# Designing a minibinder against a UPF0033 domain

The target is a UPF0033 domain-containing protein from Betaproteobacteria.

Target sequence: MSEPHSDETLDVIGLNCPMPILRAKKALAAMEAGKILKVLATDKNAPDDFAAFCRQTGHQLLQVHNGEDGVMQMWVKHR

Starting binder sequence: PKKKKKKKKKKKKGKKKGLNIIKKILEEIIEALEKAMEAIYDIKRRIERDADGRDRRRAERIKRIFRKIMKILFREVQILEIIIEEIDEELA

Here is the predicted structure of the unmutated complex.
């Protein structure tokens, strides 16, 4: 199984809006530019929220993968 | 022109210093709001863990209150970040 590269993983499974974004913001602030954060989430709004977050901050939403188990995987590249 | 240009440059430097102070204050406010959001979320999670069947209606009312609080706090953070972006554009 091949998945995109990631430098850090953030587990926000079970957290609801806006907590996934808040936690991702903090994780990214501790990372260097160009590093990739993998986010695990179950809030159905997370892909849209992360797209908006990345647009506002200049981070890049590289990929969204919806797992069969209801866990969404998102890869965010630090600006 | 030389005298006028120097006065204009000094006024602009003073404006940028004031804007930097405001930005720093806004960043501190954002940090405090985010810390409050984390604490409130932890309280919500504890209430949800302690709920039993008889308290479900109370738990749902409390959950709605927390959702409103979190929505307001997050909106404030978003607004402040937009203002900081505008300040950054002026400082550029």
């Amino acid at each position: 199984m091949s998945e995109p590269h990631s430098d850090e993983t953030l587990d926000v499974i079970g957290l609801n809006c806006p907590m996934p974004i808040l936690r991702a913001k903090k994780a990214l602030a501790a990372m260097e530019a160009g590093k990739i954060l993998k986010v695990l989430a179950t809030d159905k709004n997370a892909p849209d929220d992360f797209a908006a977050f990345c647009r506002q901050t200049g981070h890049q939403l590289l990929q969204v993968h919806n797992g069969e188990d209801g866990v969404m995987q998102m890869w965010v590249k630090h600006r | 022109p030389k005298k006028k240009k120097k006065k204009k440059k000094k006024k602009k430097k003073g404006k940028k210093k004031g804007l930097n102070i405001i930005k720093k204050i806004l960043e501190e406010i954002i940090e405090a709001l985010e810390k409050a959001m984390e604490a409130i979320y932890d309280i919500k999670r504890r209430i949800e863990r302690d709920a039993d069947g008889r308290d479900r209606r109370r738990a749902e009312r409390i959950k709605r209150i927390f959702r409103k609080i979190m929505k307001i706090l997050f909106r404030e953070v978003q607004i402040l970040e937009i203002i900081i972006e505008e300040i950054d554009e002026e400082l550029a």

Every structure here is computed rather than measured, so each effect on binding is a prediction too.

## Around target P18, M19 and L22

Q: Evaluate M to L at binder position 70: is the prediction a better binder, a worse one, or an equivalent?

A: A better predicted binder. On the binder's second helix, both methionine and leucine rest against target P18. The unchanged partner does not explain the gain, though the less flexible leucine may fit the nonpolar proline ring more neatly. The L70 design becomes the incumbent, the best so far and the base for further substitutions.

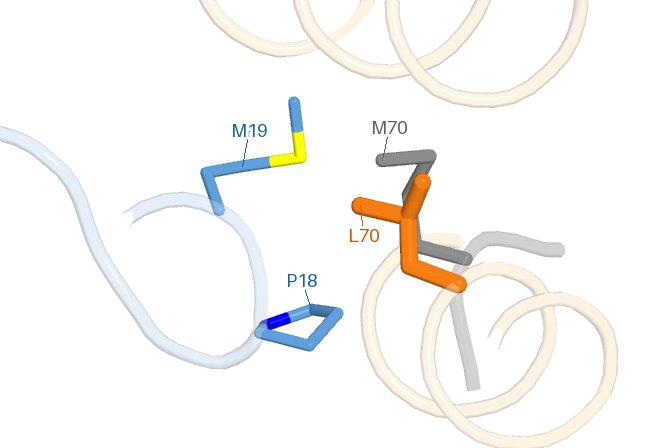
M to L at binder position 70, with the old side chain in gray, the new one in orange, and target P18 and M19 in blue. Only one of the repeated predictions is pictured each time, with dashes for its possible hydrogen bonds; the text counts only contacts that most of the models share.

Q: Would you expect E to K at position 38, L to K at 70 and F to M at 74 to improve on the incumbent?

A: No, the prediction is a large step backward, with no reliable bound arrangement. In the incumbent, E38 on the first helix forms a salt bridge with target R23, while binder F74 covers target P18, I21 and L22. Lysines could repel that arginine and bury charge beside the proline, but the three effects cannot be separated.

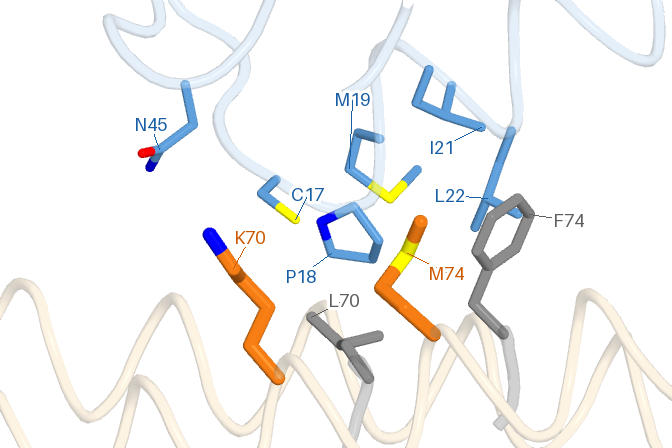
F to M at binder position 74 and L to K at 70, near target P18, I21 and L22.

Q: What happens to binding with I to N at position 30, E to Y at 34 and E to Q at 38?

A: Predicted binding gets much weaker, and the binder cannot be placed with confidence. Binder I30 only grazes target K25, but binder E34 and E38 pair with target K25 and R23, respectively. Removing both negative charges from this basic patch may be costly, as may the bulky tyrosine or the polar asparagine.

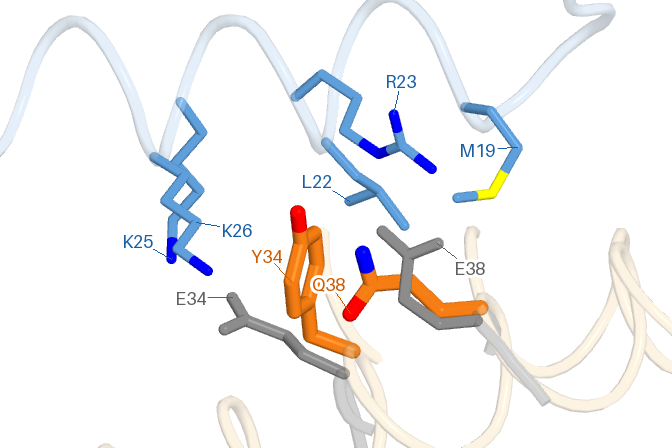
E to Q at binder position 38 and E to Y at 34, near target L22, R23, K25 and K26.

Q: If we make Y to F at position 41, L to R at 70 and Q to E at 78, do we lose affinity?

A: Yes, predicted affinity falls sharply, leaving no trustworthy pose. Binder Y41 lies against target L15 and M19 and hydrogen-bonds to the backbone of target N16, a bond phenylalanine's side chain cannot make. Binder Q78 hydrogen-bonds to target Q56. Disturbing these bonds could matter, as could charged arginine beside target P18.

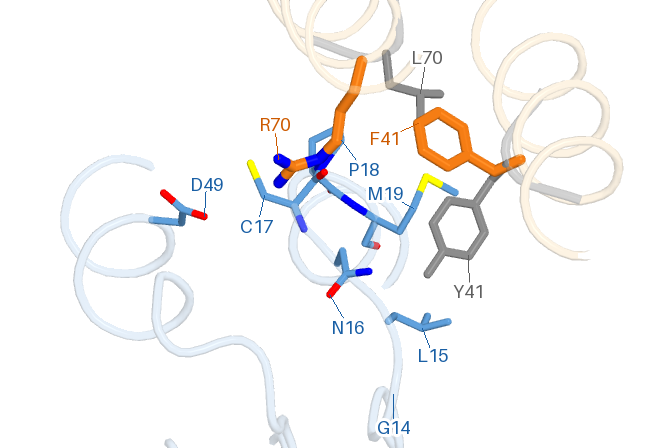
Y to F at binder position 41 and L to R at 70, laid onto the earlier pose near target L15, N16, P18 and M19.

Q: Evaluate E to W at position 38, Y to F at 41 and Q to H at 78: better, worse, or equivalent?

A: A worse predicted binder. Binder W38 spreads over target M19, L22 and R23, and binder F41 and H78 stay beside their old partners. However, the salt bridge to target R23 and the hydrogen bonds to target N16 and Q56 disappear. Extra packing and a new bridge from binder E34 to target K26 apparently do not compensate.

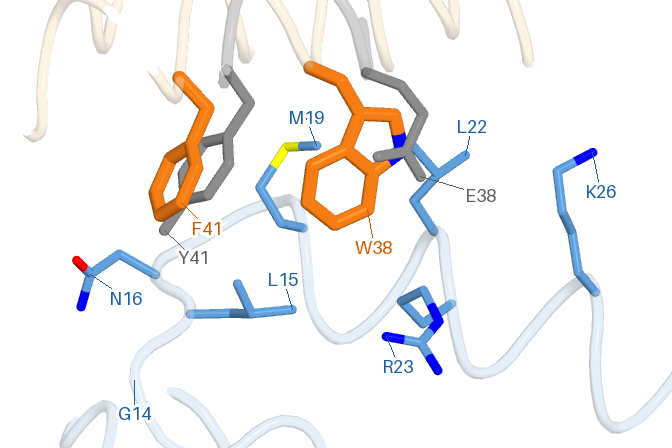
E to W at binder position 38 and Y to F at 41, near target L15, N16, M19, L22 and R23.

## Target K25 and the neighboring nonpolar patch

Q: Is a design with R to I at position 45, L to W at 70 and E to W at 81 predicted to improve on the incumbent?

A: No, it is a long step backward, and its placement is uncertain. Binder R45 merely brushes target L15, whereas binder E81 forms a salt bridge with target K25. Tryptophan cannot supply that charge, and at position 70 it may be too large for the space beside target P18.

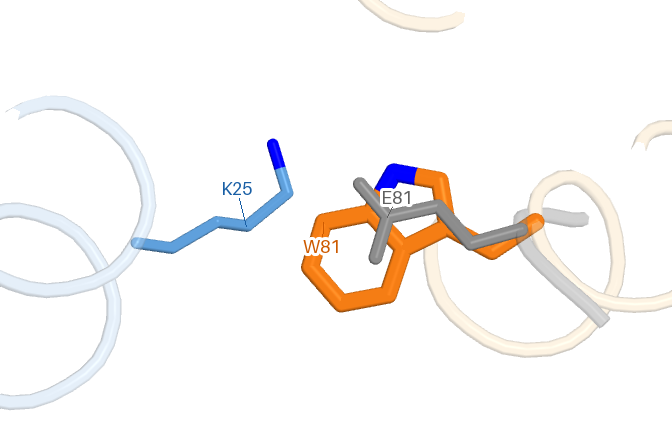
E to W at binder position 81, laid onto the earlier pose beside target K25.

Q: What happens if we go with I to A at position 30, Y to H at 41 and E to D at 81?

A: Predicted binding improves. Binder A30 has no steady target partner. Binder H41 keeps target M19 but lets go of L15 and N16, and the shorter binder D81 retains the salt bridge to target K25. Binder L70 also reaches target M19. These contacts do not clearly explain the gain or single out a substitution. All three pass into the new incumbent.

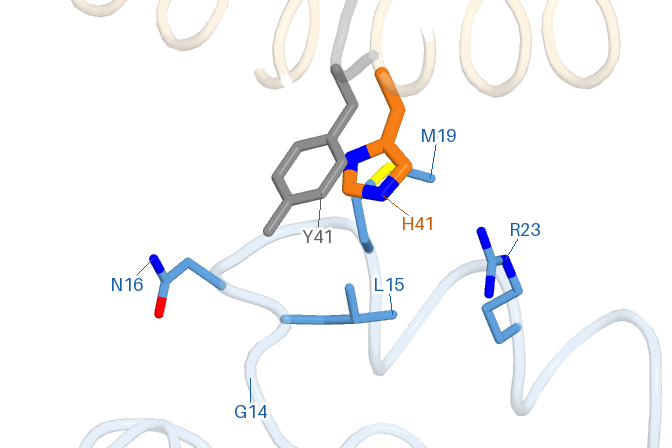
Y to H at binder position 41, near target L15, N16 and M19.

Q: If we make L to I at position 70, do we lose affinity?

A: Yes, modeled affinity falls. Leucine touches target P18 and M19, while isoleucine reaches only P18. Binder M37 also loses target P18, binder F74 loses target L22, and binder Q78 loses its hydrogen bond to target Q56. The two side chains are isomers, which points to shape: branching nearer the backbone may shift how the helices sit.

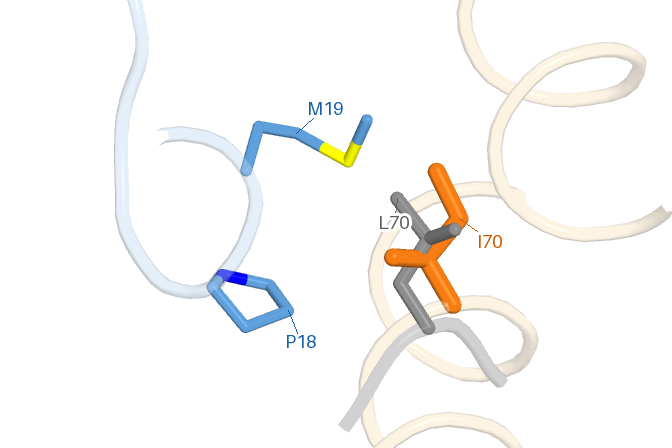
L to I at binder position 70, beside target P18 and M19.

Q: Evaluate M to V at position 37, H to F at 41 and V to Q at 77: better, worse, or equivalent?

A: A far worse predicted binder, without a dependable pose. In the incumbent, M37 spans target P18 and L22, binder H41 meets target M19, and binder V77 skims target K25. Valine may be too short to replace methionine, although either accompanying substitution could share the blame.

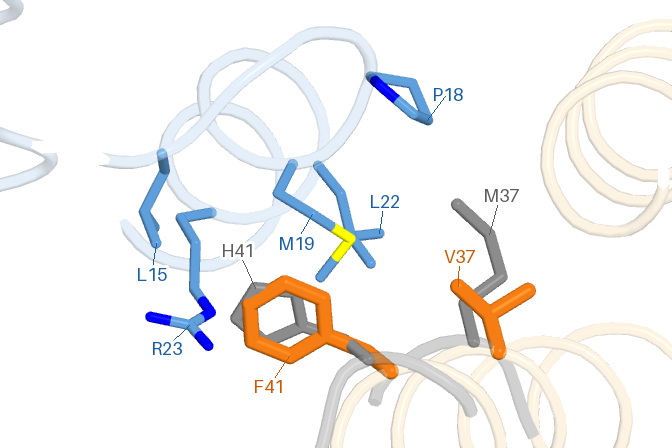
H to F at binder position 41 and M to V at 37, laid onto the earlier pose near target P18, M19 and L22.

## Around target R79, and the binder's ends

Q: Would you expect E to A at position 34, K to M at 71 and E to Y at 85 to improve on the incumbent?

A: Yes, an improvement is predicted. Binder A34 stays on target L22 but gives up the bridge to K25. Binder M71 keeps lysine's contact with target C17 and adds P18. Binder Y85 trades a salt bridge with target R79 for packing against T57, G58 and R79, while binder D88 takes over the charge pairing.

Elsewhere, binder D81 settles against target K25 and T57, while binder E38, L70 and F74 lose target K26, M19 and L22, respectively. The new packing plausibly outweighs the losses. All three substitutions join the incumbent.

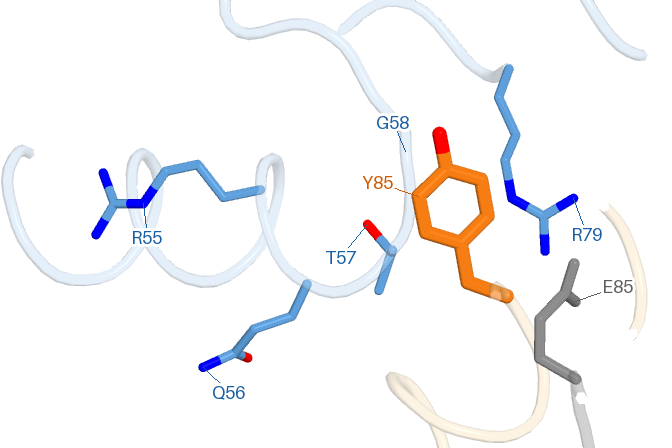
E to Y at binder position 85, beside target T57, G58 and R79.

Q: What happens to binding with K to A at position 3, K to E at 5 and K to P at 6?

A: Very little; predicted binding is roughly unchanged. These positions at the start of the first helix have no lasting target contact before or after, which may be why even proline is tolerated. The incumbent stays.

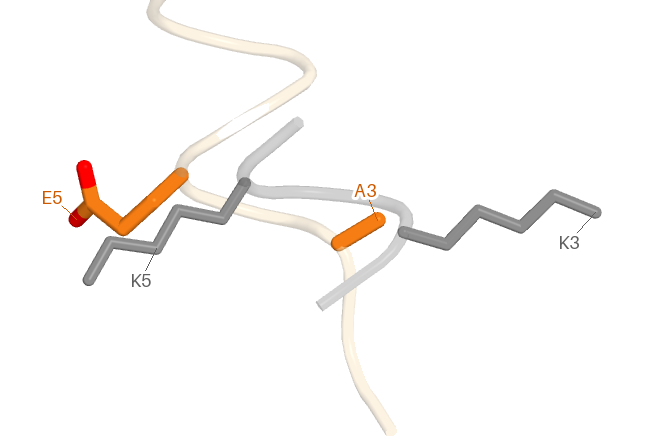
K to A at binder position 3 and K to E at 5, with no target residue close enough to draw.

Q: If we make D to A at position 88, do we lose affinity?

A: Yes, predicted affinity drops steeply, and no convincing complex emerges. Alanine removes the carboxylate that pairs with target R79. Because this substitution comes alone, it isolates binder D88 as important, most likely because its salt bridge anchors this end of the second helix.

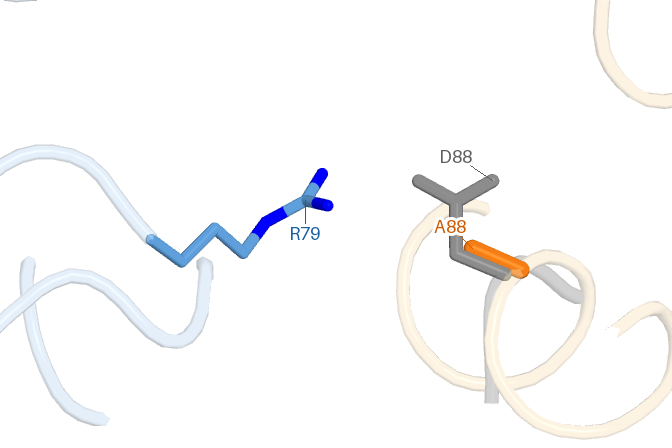
D to A at binder position 88, laid onto the earlier pose beside target R79.

Q: Evaluate Y to L at position 85: better, worse, or equivalent?

A: A worse predicted binder. Tyrosine lies across target T57, G58 and R79, whereas leucine only grazes target Q56, T57 and R79. Other contacts shift both ways: binder D81 loses target T57, for example, while binder L70 regains target M19. This site seems to favor a broad aromatic side chain over a smaller aliphatic one.

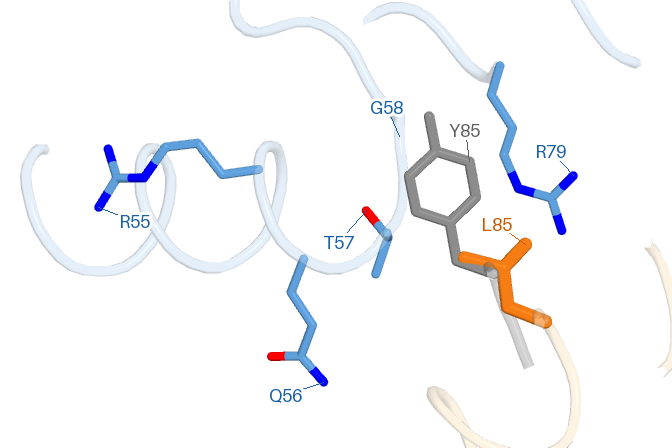
Y to L at binder position 85, near target Q56, T57, G58 and R79.

## Across both binder helices

Q: Is a design with E to Q at position 38, F to Y at 74 and D to Q at 81 predicted to improve on the incumbent?

A: No, it is a major step backward, and the binder sits differently. Binder Q38 leaves target L22 and R23 for L15 and N16. Binder Y74 meets target C17 and P18 instead of P18 and I21. Binder Q81 touches target L22 and hydrogen-bonds to K25. The lost salt bridges to target R23 and K25 may help hold the original alignment, though tyrosine's added hydroxyl could also drive the move.

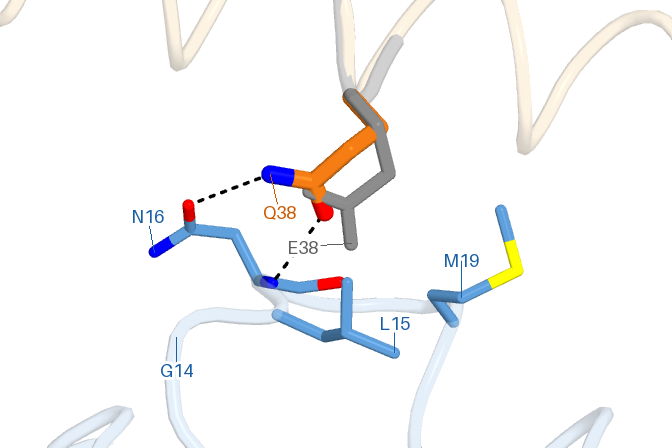
E to Q at binder position 38, with the old binder laid onto the new pose near target L15 and N16.

Q: What happens if we go with A to H at position 34, L to M at 70 and D to Y at 81?

A: Predicted binding gets much weaker, with no credible pose. Histidine adds bulk where binder A34 meets target L22, methionine undoes the earlier gain beside target P18, and tyrosine removes the charge facing target K25. Each could contribute.

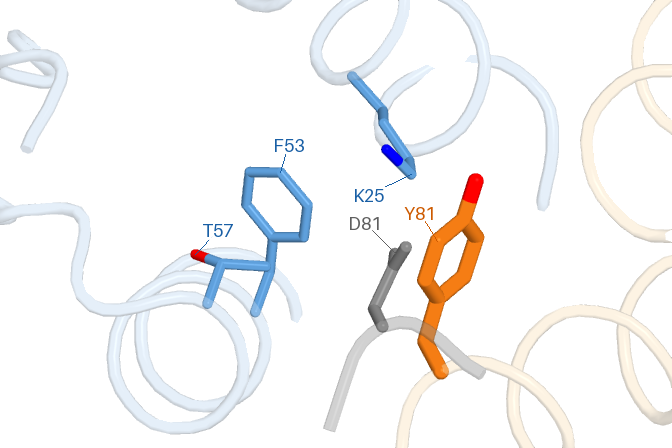
D to Y at binder position 81, near target K25, F53 and T57.

Q: If we make M to F at position 37, I to Y at 82 and D to Q at 88, do we lose affinity?

A: Yes, computed affinity falls greatly, and the bound arrangement is unresolved. Aromatic rings may crowd the places where binder M37 meets target P18 and L22 and binder I82 meets target Q56. Losing the charge opposite target R79 might be enough by itself, judging from alanine at position 88.

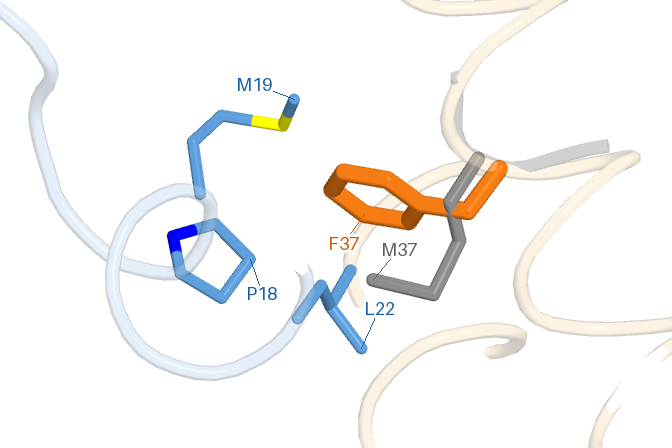
M to F at binder position 37, near target P18, M19 and L22.

Q: Evaluate K to A at position 9: better, worse, or equivalent?

A: About equivalent in predicted binding. Neither side chain steadily engages the target, as with the other positions tried early in the first helix. The incumbent keeps K9.

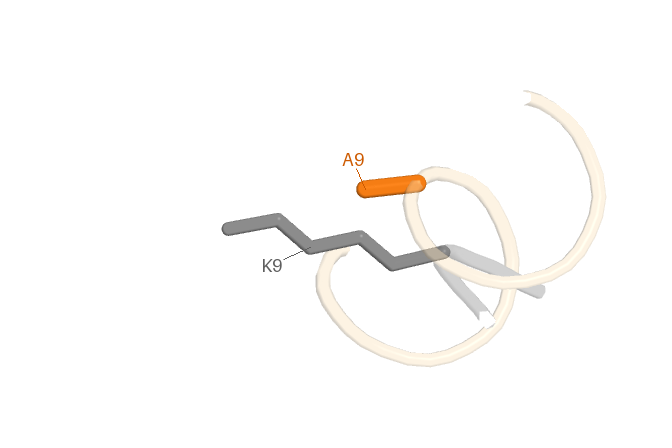
K to A at binder position 9, with no target residue close enough to draw.

Q: Would you expect V to E at position 77, Y to S at 85 and D to I at 88 to improve on the incumbent?

A: No, the prediction is far worse, and the binder has no reliable placement. Binder V77 leans on target K25, so glutamate might offer a charge partner there. Any such benefit is probably swamped by removing the ring at binder position 85 and the acid at 88, both of which engage target R79.

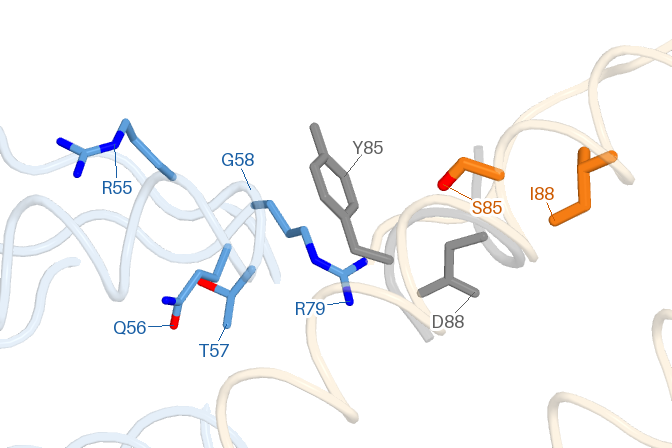
Y to S at binder position 85 and D to I at 88, laid onto the earlier pose near target T57, G58 and R79.

## The interface as a whole

The best design carries A30, A34, H41, L70, M71, D81 and Y85. It is predicted to bind far better than the start, and its interface is modeled with confidence.

Final binder sequence: PKKKKKKKKKKKKGKKKGLNIIKKILEEIAEALAKAMEAIHDIKRRIERDADGRDRRRAERIKRIFRKILMILFREVQILDIIIYEIDEELA

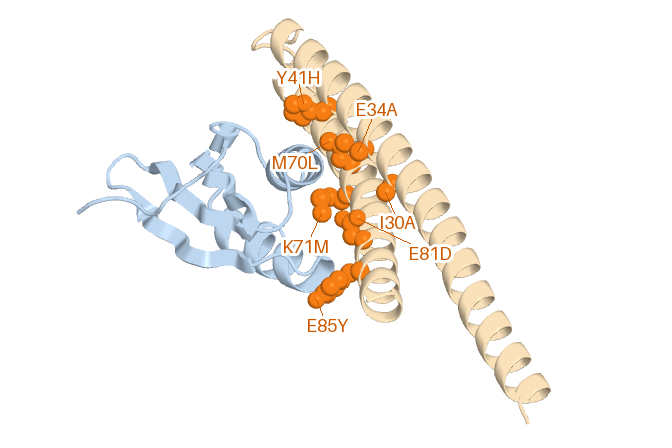
The final complex, with the target in pale blue, the binder in pale orange, and side chains that differ from the start as orange spheres.

The predictions favor nonpolar cover for target C17, P18, I21 and L22, supplied by binder A34, M37, L70, M71 and F74, with binder H41 against target M19. Shape appears to matter at position 70, where leucine outperforms both methionine and isoleucine.

They also favor acids at binder positions 38, 81 and 88, facing target R23, K25 and R79, respectively. The evidence is clearest for 88, since the others change only in combinations. Tyrosine is preferred to leucine at binder position 85, across target T57, G58 and R79. Binder V77 adds packing against target K25, as do binder Q78 and I82 against target Q56.

The predictions argue against removing those acids or shrinking Y85 and, less directly, against charged or very bulky side chains at position 70. The substitutions tried near the binder's N terminus make little predicted difference.